The binder, a nanobody, covers a mostly acidic surface of a flavodoxin-like domain-containing protein from Candidatus Woesearchaeota. This surface consists of helix ends and adjoining loops, with a few basic residues nearby. All structures and binding outcomes here are computed predictions, and none comes from an assay.

Target sequence: MKTLVVFYSMTGMTKEIAVHISEKLDCDIEEIFDVKTRKGILGFIKSGFESVFRIMPKIKETGLNPENYGLIIIGTPVWAGNMASPVRTYLFQNNEKLDKVAFFCTMQGNDNKKIFLEMERVSESEPLACLALTDSEIKQEKHIKKVKEFIKKIKDSGKR

Starting binder: QVQLVESGGGSVQAGGSLRLSCAASGTLSDFKAVGWFRQAPGKEREGVAALSTRLGRTYYADSVKGRFTVSLDNAKNTVYLQMNSLKPEDTALYYCAASSVSMGKRIRASDFDYWGQGTQVTVSA

Predicted starting complex, target first:
Amino acid sequence: MKTLVVFYSMTGMTKEIAVHISEKLDCDIEEIFDVKTRKGILGFIKSGFESVFRIMPKIKETGLNPENYGLIIIGTPVWAGNMASPVRTYLFQNNEKLDKVAFFCTMQGNDNKKIFLEMERVSESEPLACLALTDSEIKQEKHIKKVKEFIKKIKDSGKR
Amino acid sequence: QVQLVESGGGSVQAGGSLRLSCAASGTLSDFKAVGWFRQAPGKEREGVAALSTRLGRTYYADSVKGRFTVSLDNAKNTVYLQMNSLKPEDTALYYCAASSVSMGKRIRASDFDYWGQGTQVTVSA
């Protein structure tokens, strides 16, 4: 199944997991980029506000068309208990082009269950698997097993 | 082990209608997808219509959009295919199918685990 990993990352944690998944699957990978800056105190407040209120900010045009893939794996950091707002824009703009999906997120805390339901709702696609990782788990290299299990669940659900 | 049994096939003149039914021994709403495939002589089996049970979304082949309607009646544990404005090109053996995995947004035979025996639909000019 032709696979694309798409992600947004601000601090690099989500990017690290996205790269790891793409290497394990030997698949294409693409990063979502903001049009407008999020630096500084105002950028931090803007980011939290947009996630809480489900704002869809403008993102840079992506180079890979998700319609060309049978599986799209979408990765996001958790901002204020929700997906990063650029990821919401991507899912909304492309929902009819998304076929099979899987989701992952990176977070500082442990509350992750509503984020995947919201991603499912916006993408209009039931995920094959979901993976939540804390920053601590990644730094301690505990993510390797969880990523392997996530990939196995995708393969089992996708019937290869 | 789920058994699927189709009914409602038959012969009809072009422009006519038929409704196919599929009964199951197991609960259809417990599957991720349920739907209909068809195979004309000498052709590959193709997806016709399917329903994602969790999302309630329906999917159709382009050749049948606007003419066919798939639905699931949970109380009767039956999936239906209402076929209107039938054409000779719709002549085929029609199969009910169910999947334990997500179909995504495309109807693929490889995603479906359980299959009925088929019911013949013949549309004369």
């Amino acid at each position: 199944m032709k696979t694309l990993v798409v992600f947004y990352s601000m601090t690099g944690m989500t990017k690290e997991i996205a790269v790891h998944i793409s290497e394990k699957l030997d698949c294409d990978i693409e990063e979502i980029f903001d049009v407008k800056t999020r630096k500084g105190i105002l950028g931090f407040i803007k980011s939290g506000f947009e996630s809480v209120f489900r704002i869809m900010p403008k993102i840079k045009e992506t180079g890979l068309n998700p319609e060309n893939y049978g599986l799209i794996i979408i990765g996001t950091p958790v901002w204020a208990g929700n997906m990063a707002s650029p990821v919401r824009t991507y899912l909304f703009q492309n929902n009819e082009k998304l076929d099979k999906v899987a989701f992952f997120c990176t977070m500082q805390g442990n509350d992750n269950k509503k984020i995947f339901l919201e991603m499912e709702r916006v993408s209009e696609s039931e995920p094959l698997a979901c993976l939540a990782l804390t920053d601590s788990e990644i730094k301690q290299e505990k993510h390797i097993k969880k990523v392997k299990e996530f990939i196995k669940k995708i393969k089992d659900s996708g019937k290869r | 082990q789920v058994q699927l049994v189709e009914s409602g096939g038959g012969s009809v003149q072009a422009g006519g209608s038929l409704r196919l039914s599929c009964a199951a021994s197991g609960t259809l709403s417990d599957f991720k997808a349920v739907g209909w495939f068809r195979q004309a002589p000498g052709k590959e089996r193709e997806g016709v219509a399917a329903l994602s049970t969790r999302l309630g979304r329906t999917y159709y082949a382009d050749s049948v959009k606007g003419r066919f309607t798939v639905s699931l009646d949970n109380a009767k544990n039956t999936v239906y295919l209402q076929m209107n404005s039938l054409k000779p090109e719709d002549t085929a053996l029609y199969y009910c199918a169910a999947s334990s995995v997500s179909m995504g947004k495309r109807i693929r035979a490889s995603d479906f685990d359980y299959w009925g025996q088929g019911t013949q639909v013949t549309v004369s000019a």

Numbering is sequential along each chain, without an antibody scheme. The binder's CDR2 faces the target's Glu120 to Glu126, while CDR3 reaches Asn95 to Lys100 and Ser157 to Lys159. Every change is to the binder, and each mutant is compared with the baseline, the best design so far.

S100I, in CDR3, seems to leave predicted affinity about the same. Ser100 has no lasting contact, whereas isoleucine leans against the target's Arg160. The added contact brings no clear benefit, and the baseline stays.

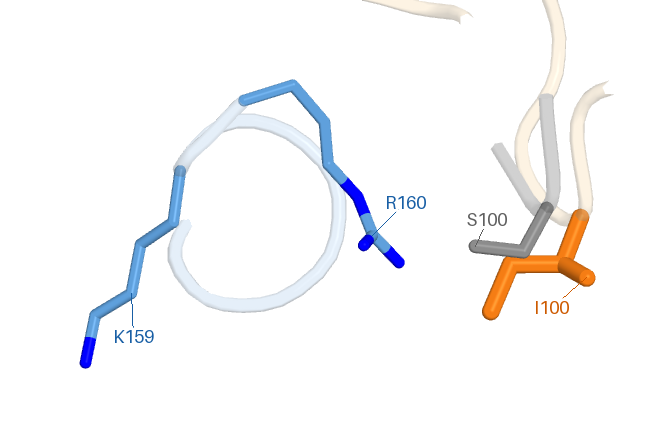
S100I near target Lys159 and Arg160, with the old side chain gray, the new one orange and target residues blue. Only one of the repeated predictions is pictured each time, with dashes for its possible hydrogen bonds; some don't hold up in repeat predictions, and the text doesn't count them.

When R57E is introduced into CDR2, predicted binding declines. Arg57 forms salt bridges with the target's Glu96 and Glu124, while glutamate finds no stable partner. These acids probably repel a negative side chain, and the change is dropped.

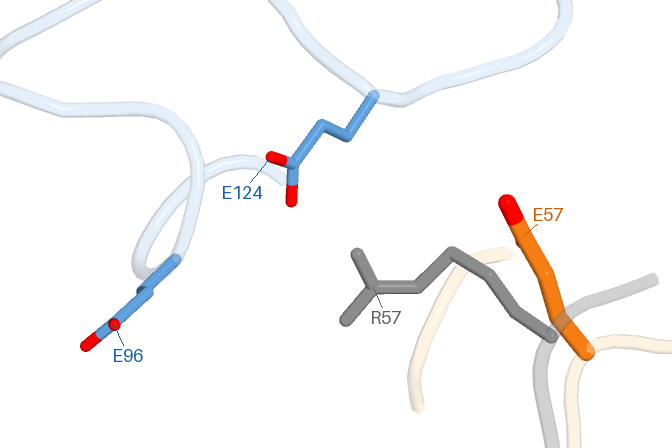
R57E beside target Glu96 and Glu124.

With L55E in CDR2 and G104R in CDR3, modelled engagement fades sharply. The binder's Leu55 rests against target Glu120 and Ser125, and its Gly104 only grazes target Asp99 and Lys100. The mutant has no reliable docked position and is discarded. Charge repulsion at 55 or crowding at 104 could be responsible.

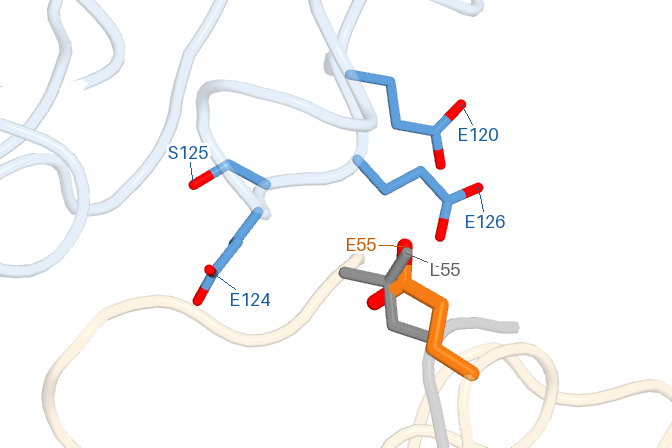
L55E, overlaid on the earlier design's pose, with target Glu120, Glu124, Ser125 and Glu126.

For V101E, in CDR3, the predicted strength of binding persists. Valine touches the target's Ser157 and Lys159; glutamate instead hydrogen-bonds to Ser157 and lies against Arg160. The binder's Ser102 also gains a bond to the target's Glu126 backbone. The trade appears even, so the baseline is unchanged.

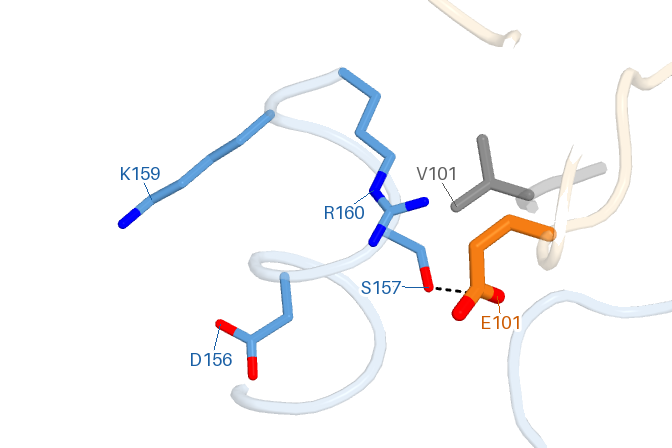
V101E with target Asp156, Ser157, Lys159 and Arg160.

G104N seems to diminish predicted affinity greatly, and the model can no longer place the binder with confidence. Glycine's faint contact with target Asp99 and Lys100 does not explain so large a loss. The loop may need its small size or backbone freedom, and Gly104 stays.

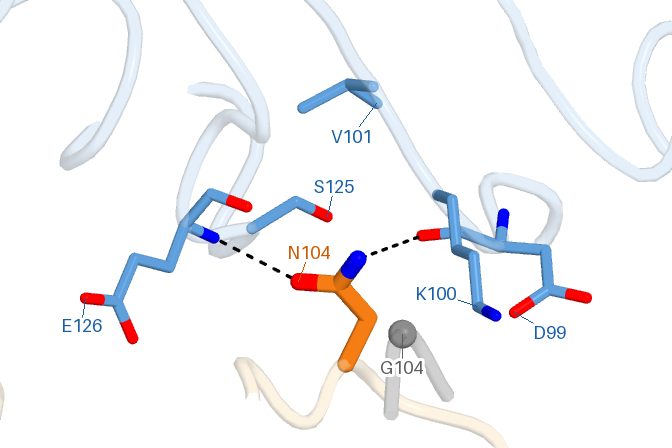
G104N with target Asp99, Lys100, Val101, Ser125 and Glu126.

When M103D and R108S are introduced together into CDR3, predicted binding falls steeply, with no dependable bound arrangement. In the baseline, Met103 brushes the target's Asp99 and Lys100, while Arg108 pairs with that aspartate but sits near the like-charged lysine. The pair removes a positive charge and adds a negative one, which may suit this acidic surface poorly. Neither is kept.

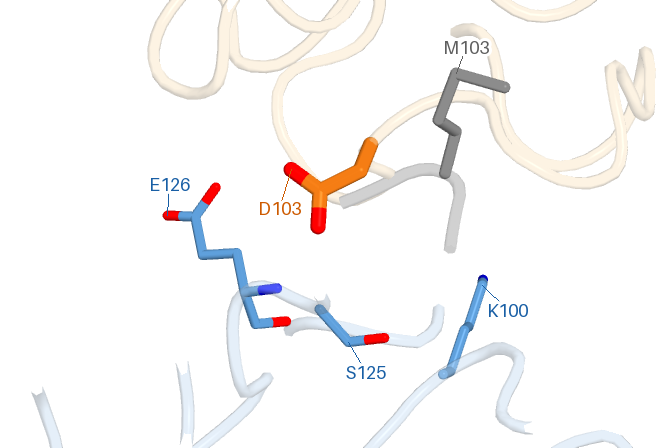
M103D, overlaid on the earlier design's pose, with target Lys100, Ser125 and Glu126.

With K105Q and D111H, both in CDR3, computed engagement weakens drastically, and the placement becomes uncertain. Lys105 hydrogen-bonds to the target backbone at Asn95, Leu98, Ser123 and Glu124, and also to Ser125. The binder's Asp111 forms a salt bridge with target Lys100. Both charges go at once, so the blame cannot be divided, and the baseline stands.

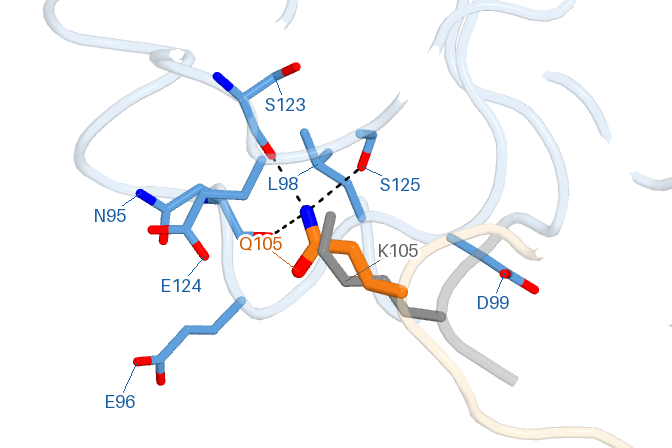
K105Q among target Asn95, Glu96, Leu98, Asp99 and Ser123 to Ser125.

For the CDR2 mutant combining R54Y and R57F, the predicted strength of binding shrinks. The rings lie against target Glu126 and Glu124, respectively, but the arginines' salt bridges to Glu120, Glu96 and Glu124 disappear. The binder's Lys32 also loses its bridge to Glu126. A few new hydrogen bonds apparently fail to compensate, and both arginines remain.

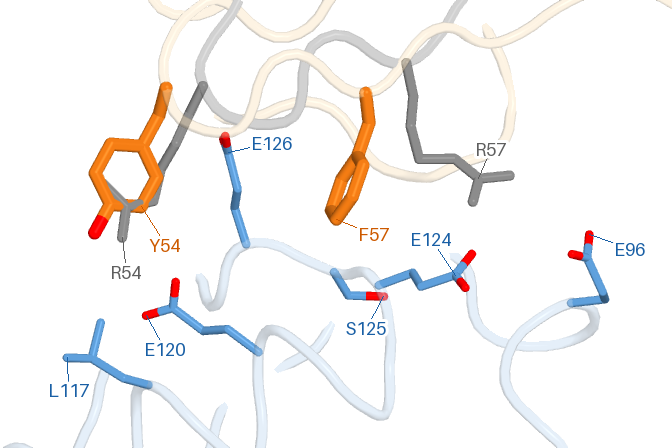
R54Y and R57F with target Glu96, Leu117, Glu120 and Glu124 to Glu126.

R106Y, in CDR3, seems to lower predicted affinity. Arginine forms a salt bridge with target Asp99 and a hydrogen bond to the Glu67 backbone. Tyrosine still touches Asp99 but makes neither bond, and neighboring contacts shift. The site probably prefers a long, positive donor, and Arg106 is retained.

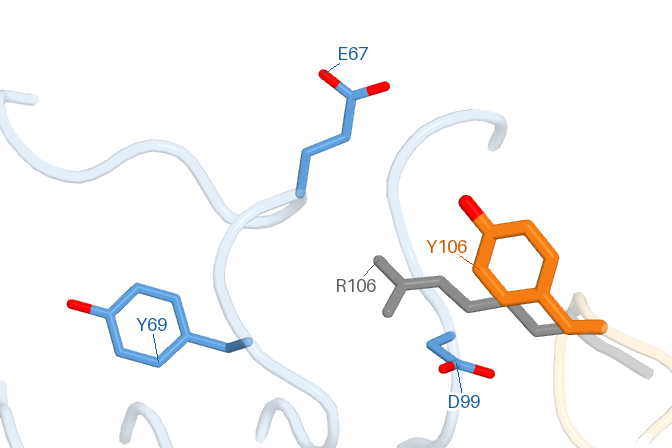
R106Y with target Glu67, Tyr69 and Asp99.

When D111E is introduced, predicted binding drops. Both acids form the salt bridge with target Lys100, so charge does not explain the result. The binder's Val101 loses touch with target Ser157 while other contacts appear, suggesting that the longer side chain shifts CDR3. Aspartate stays.

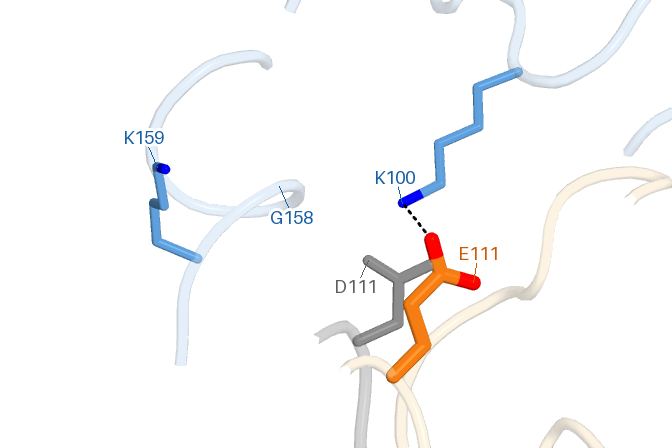
D111E with target Lys100, Gly158 and Lys159.

With R57L and V101Y, modelled engagement intensifies. Leu57 gives up arginine's salt bridges and settles against target Ser125, while Tyr101 extends valine's contact with Ser157 and Lys159 to Gly158. Target Glu126 loses the binder's Lys32 but gains Ser52, Leu55 and a salt bridge from Arg54. Neither change can be credited alone, though a positive charge at 57 is evidently dispensable in this combination. This mutant becomes the baseline.

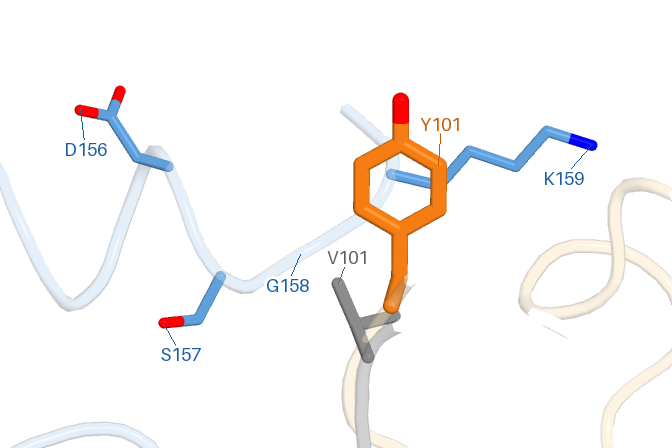
V101Y with target Asp156 to Lys159.

For S102T, in CDR3, the predicted strength of binding grows. Threonine keeps serine's backbone hydrogen bond with target Ser157 and adds contact with Glu126 and Leu128, plausibly through its extra methyl group. The binder's Tyr59, Lys105 and Ser110 gain hydrogen bonds as well. The change joins the baseline.

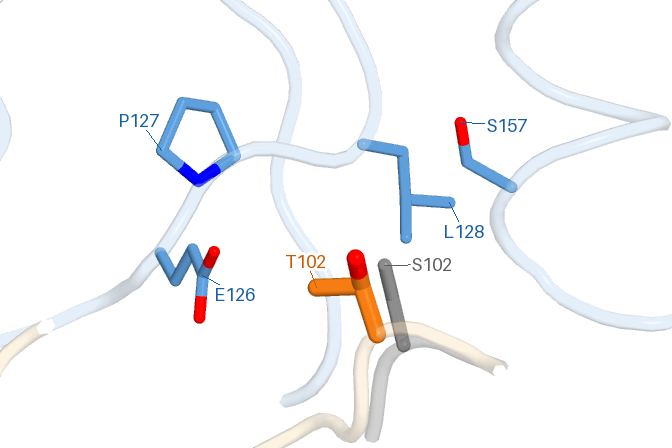
S102T with target Glu126, Pro127, Leu128 and Ser157.

Y59R in CDR2, together with K105R, seems to enhance predicted affinity. Arg59 keeps tyrosine's bond to the target's Glu124 backbone. The baseline's Lys105 bonds to the backbone at target Asn95 and Ser123; arginine adds Leu98, Glu124 and a bond to Ser125, and lies along Glu96, Leu98 and Asp99. Its broad guanidinium group probably suits this cluster of oxygens, although the extra charge at 59 may also help. Both are carried forward.

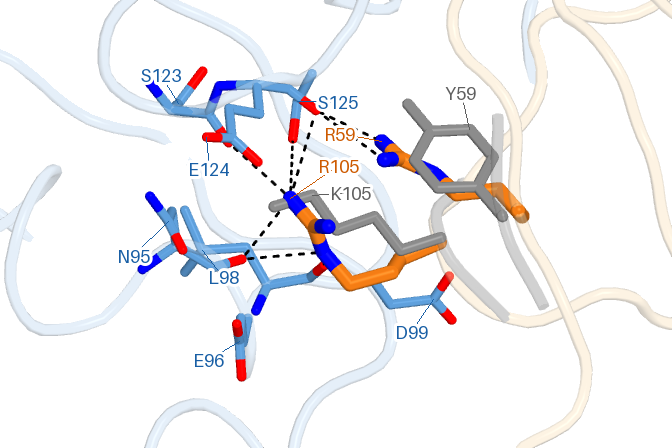
K105R and Y59R with target Asn95, Glu96, Leu98, Asp99 and Ser123 to Ser125.

When L55R and R105M are introduced, predicted binding declines sharply. Arg55 trades leucine's contact with target Glu126 for a salt bridge to Glu120. Met105 preserves the main-chain bonds to target Asp99, but its side chain cannot donate arginine's hydrogen bonds. That loss is the likelier cause, though it is not isolated, and the mutant is set aside.

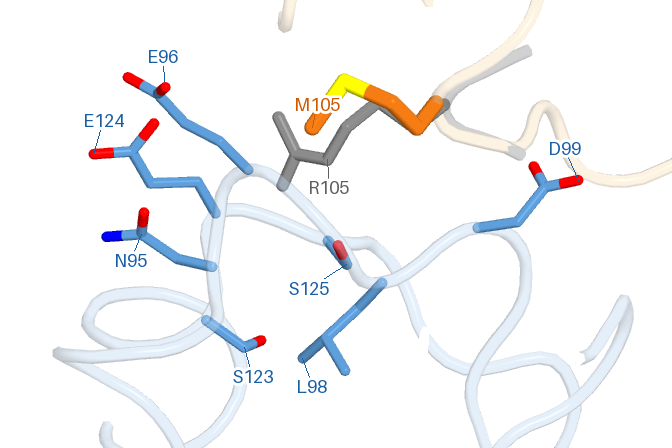
R105M with target Asn95, Glu96, Leu98, Asp99 and Ser123 to Ser125.

With R59Q and R105V, computed engagement fades severely, leaving no trustworthy model of the complex. Both arginines bond to the target's Glu124 backbone. Glutamine might replace that bond from 59, but valine is short and nonpolar and cannot reproduce the wider network at 105. The baseline keeps both arginines.

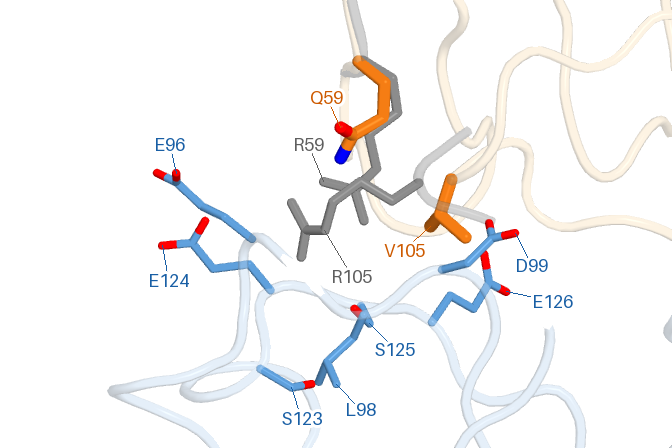
R105V and R59Q, overlaid on the earlier design's pose, with target Glu96, Leu98, Asp99 and Ser123 to Glu126.

For G104Y, the predicted strength of binding shrinks greatly. Where glycine hardly meets the target, tyrosine presses against Lys100 and Leu128. However, the binder's Tyr101 loses target Ser157 and Lys159, and its Leu57 loses Ser125. As with asparagine and perhaps arginine, a side chain here seems to disturb the fit, so glycine remains.

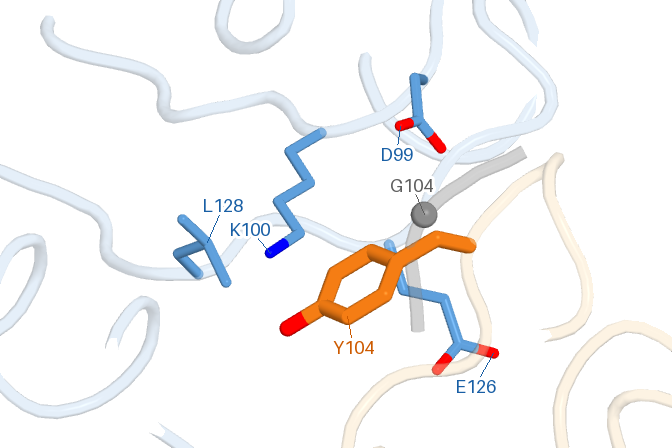
G104Y with target Asp99, Lys100, Glu126 and Leu128.

R108D seems to leave predicted affinity intact. Aspartate makes no lasting contact, so the salt bridge to target Asp99 and the unfavorable approach to Lys100 both vanish, perhaps cancelling out. The binder's Tyr101 gains contact with target Gly158. This tolerance hints that M103D drove the earlier loss with R108S, although serine is untested alone. The change is not adopted.

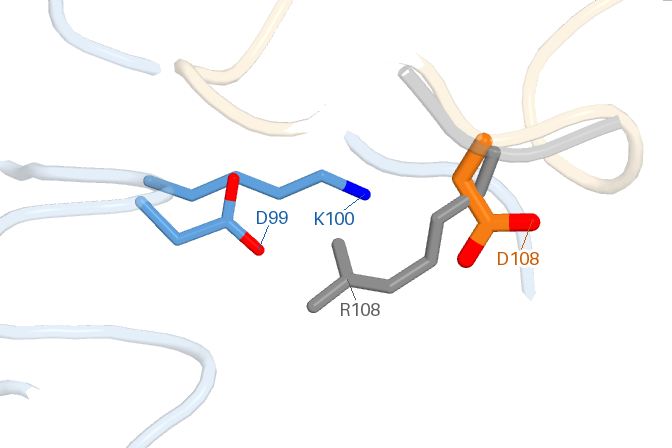
R108D beside target Asp99 and Lys100.

The best design overall carries R57L, Y59R, V101Y, S102T and K105R. It is predicted to bind far better than the starting nanobody, with a confidently modelled interface.

Final binder: QVQLVESGGGSVQAGGSLRLSCAASGTLSDFKAVGWFRQAPGKEREGVAALSTRLGLTRYADSVKGRFTVSLDNAKNTVYLQMNSLKPEDTALYYCAASSYTMGRRIRASDFDYWGQGTQVTVSA

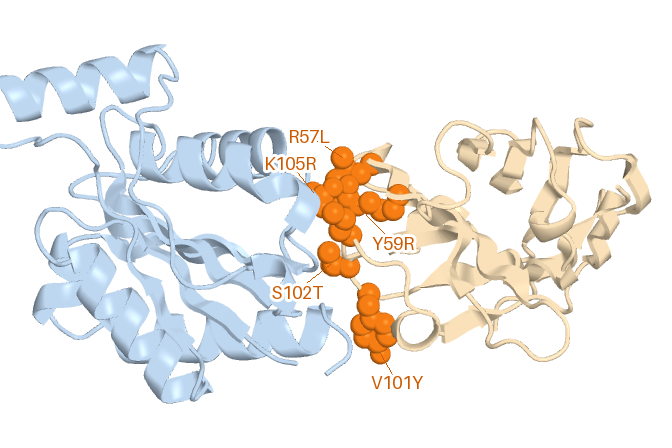
The final complex, with the target pale blue, the binder pale orange and side chains that differ from the start as orange spheres.

Against this target, the predictions favor a long, positive hydrogen-bond donor at binder position 105, reaching the target backbone at Asn95, Leu98, Ser123 and Glu124. Every mutant with a neutral residue there fares far worse in the models, though each carries a second change. Around this anchor, the favored design pairs Arg106 with target Asp99, Arg54 with Glu120 and Glu126, and the short Asp111 with Lys100, while Arg59 bonds to the Glu124 backbone.

The predictions also favor close-fitting neutral side chains: leucines at binder positions 55 and 57 along target Glu124 to Glu126, tyrosine at 101 over Ser157 and Lys159, and threonine at 102 against Glu126 and Leu128. Binder positions 100 and 108 appear tolerant. The changes to avoid are replacing Gly104, putting tyrosine at 106, lengthening Asp111, and placing an acid at 57 or, less certainly, at 55 or 103.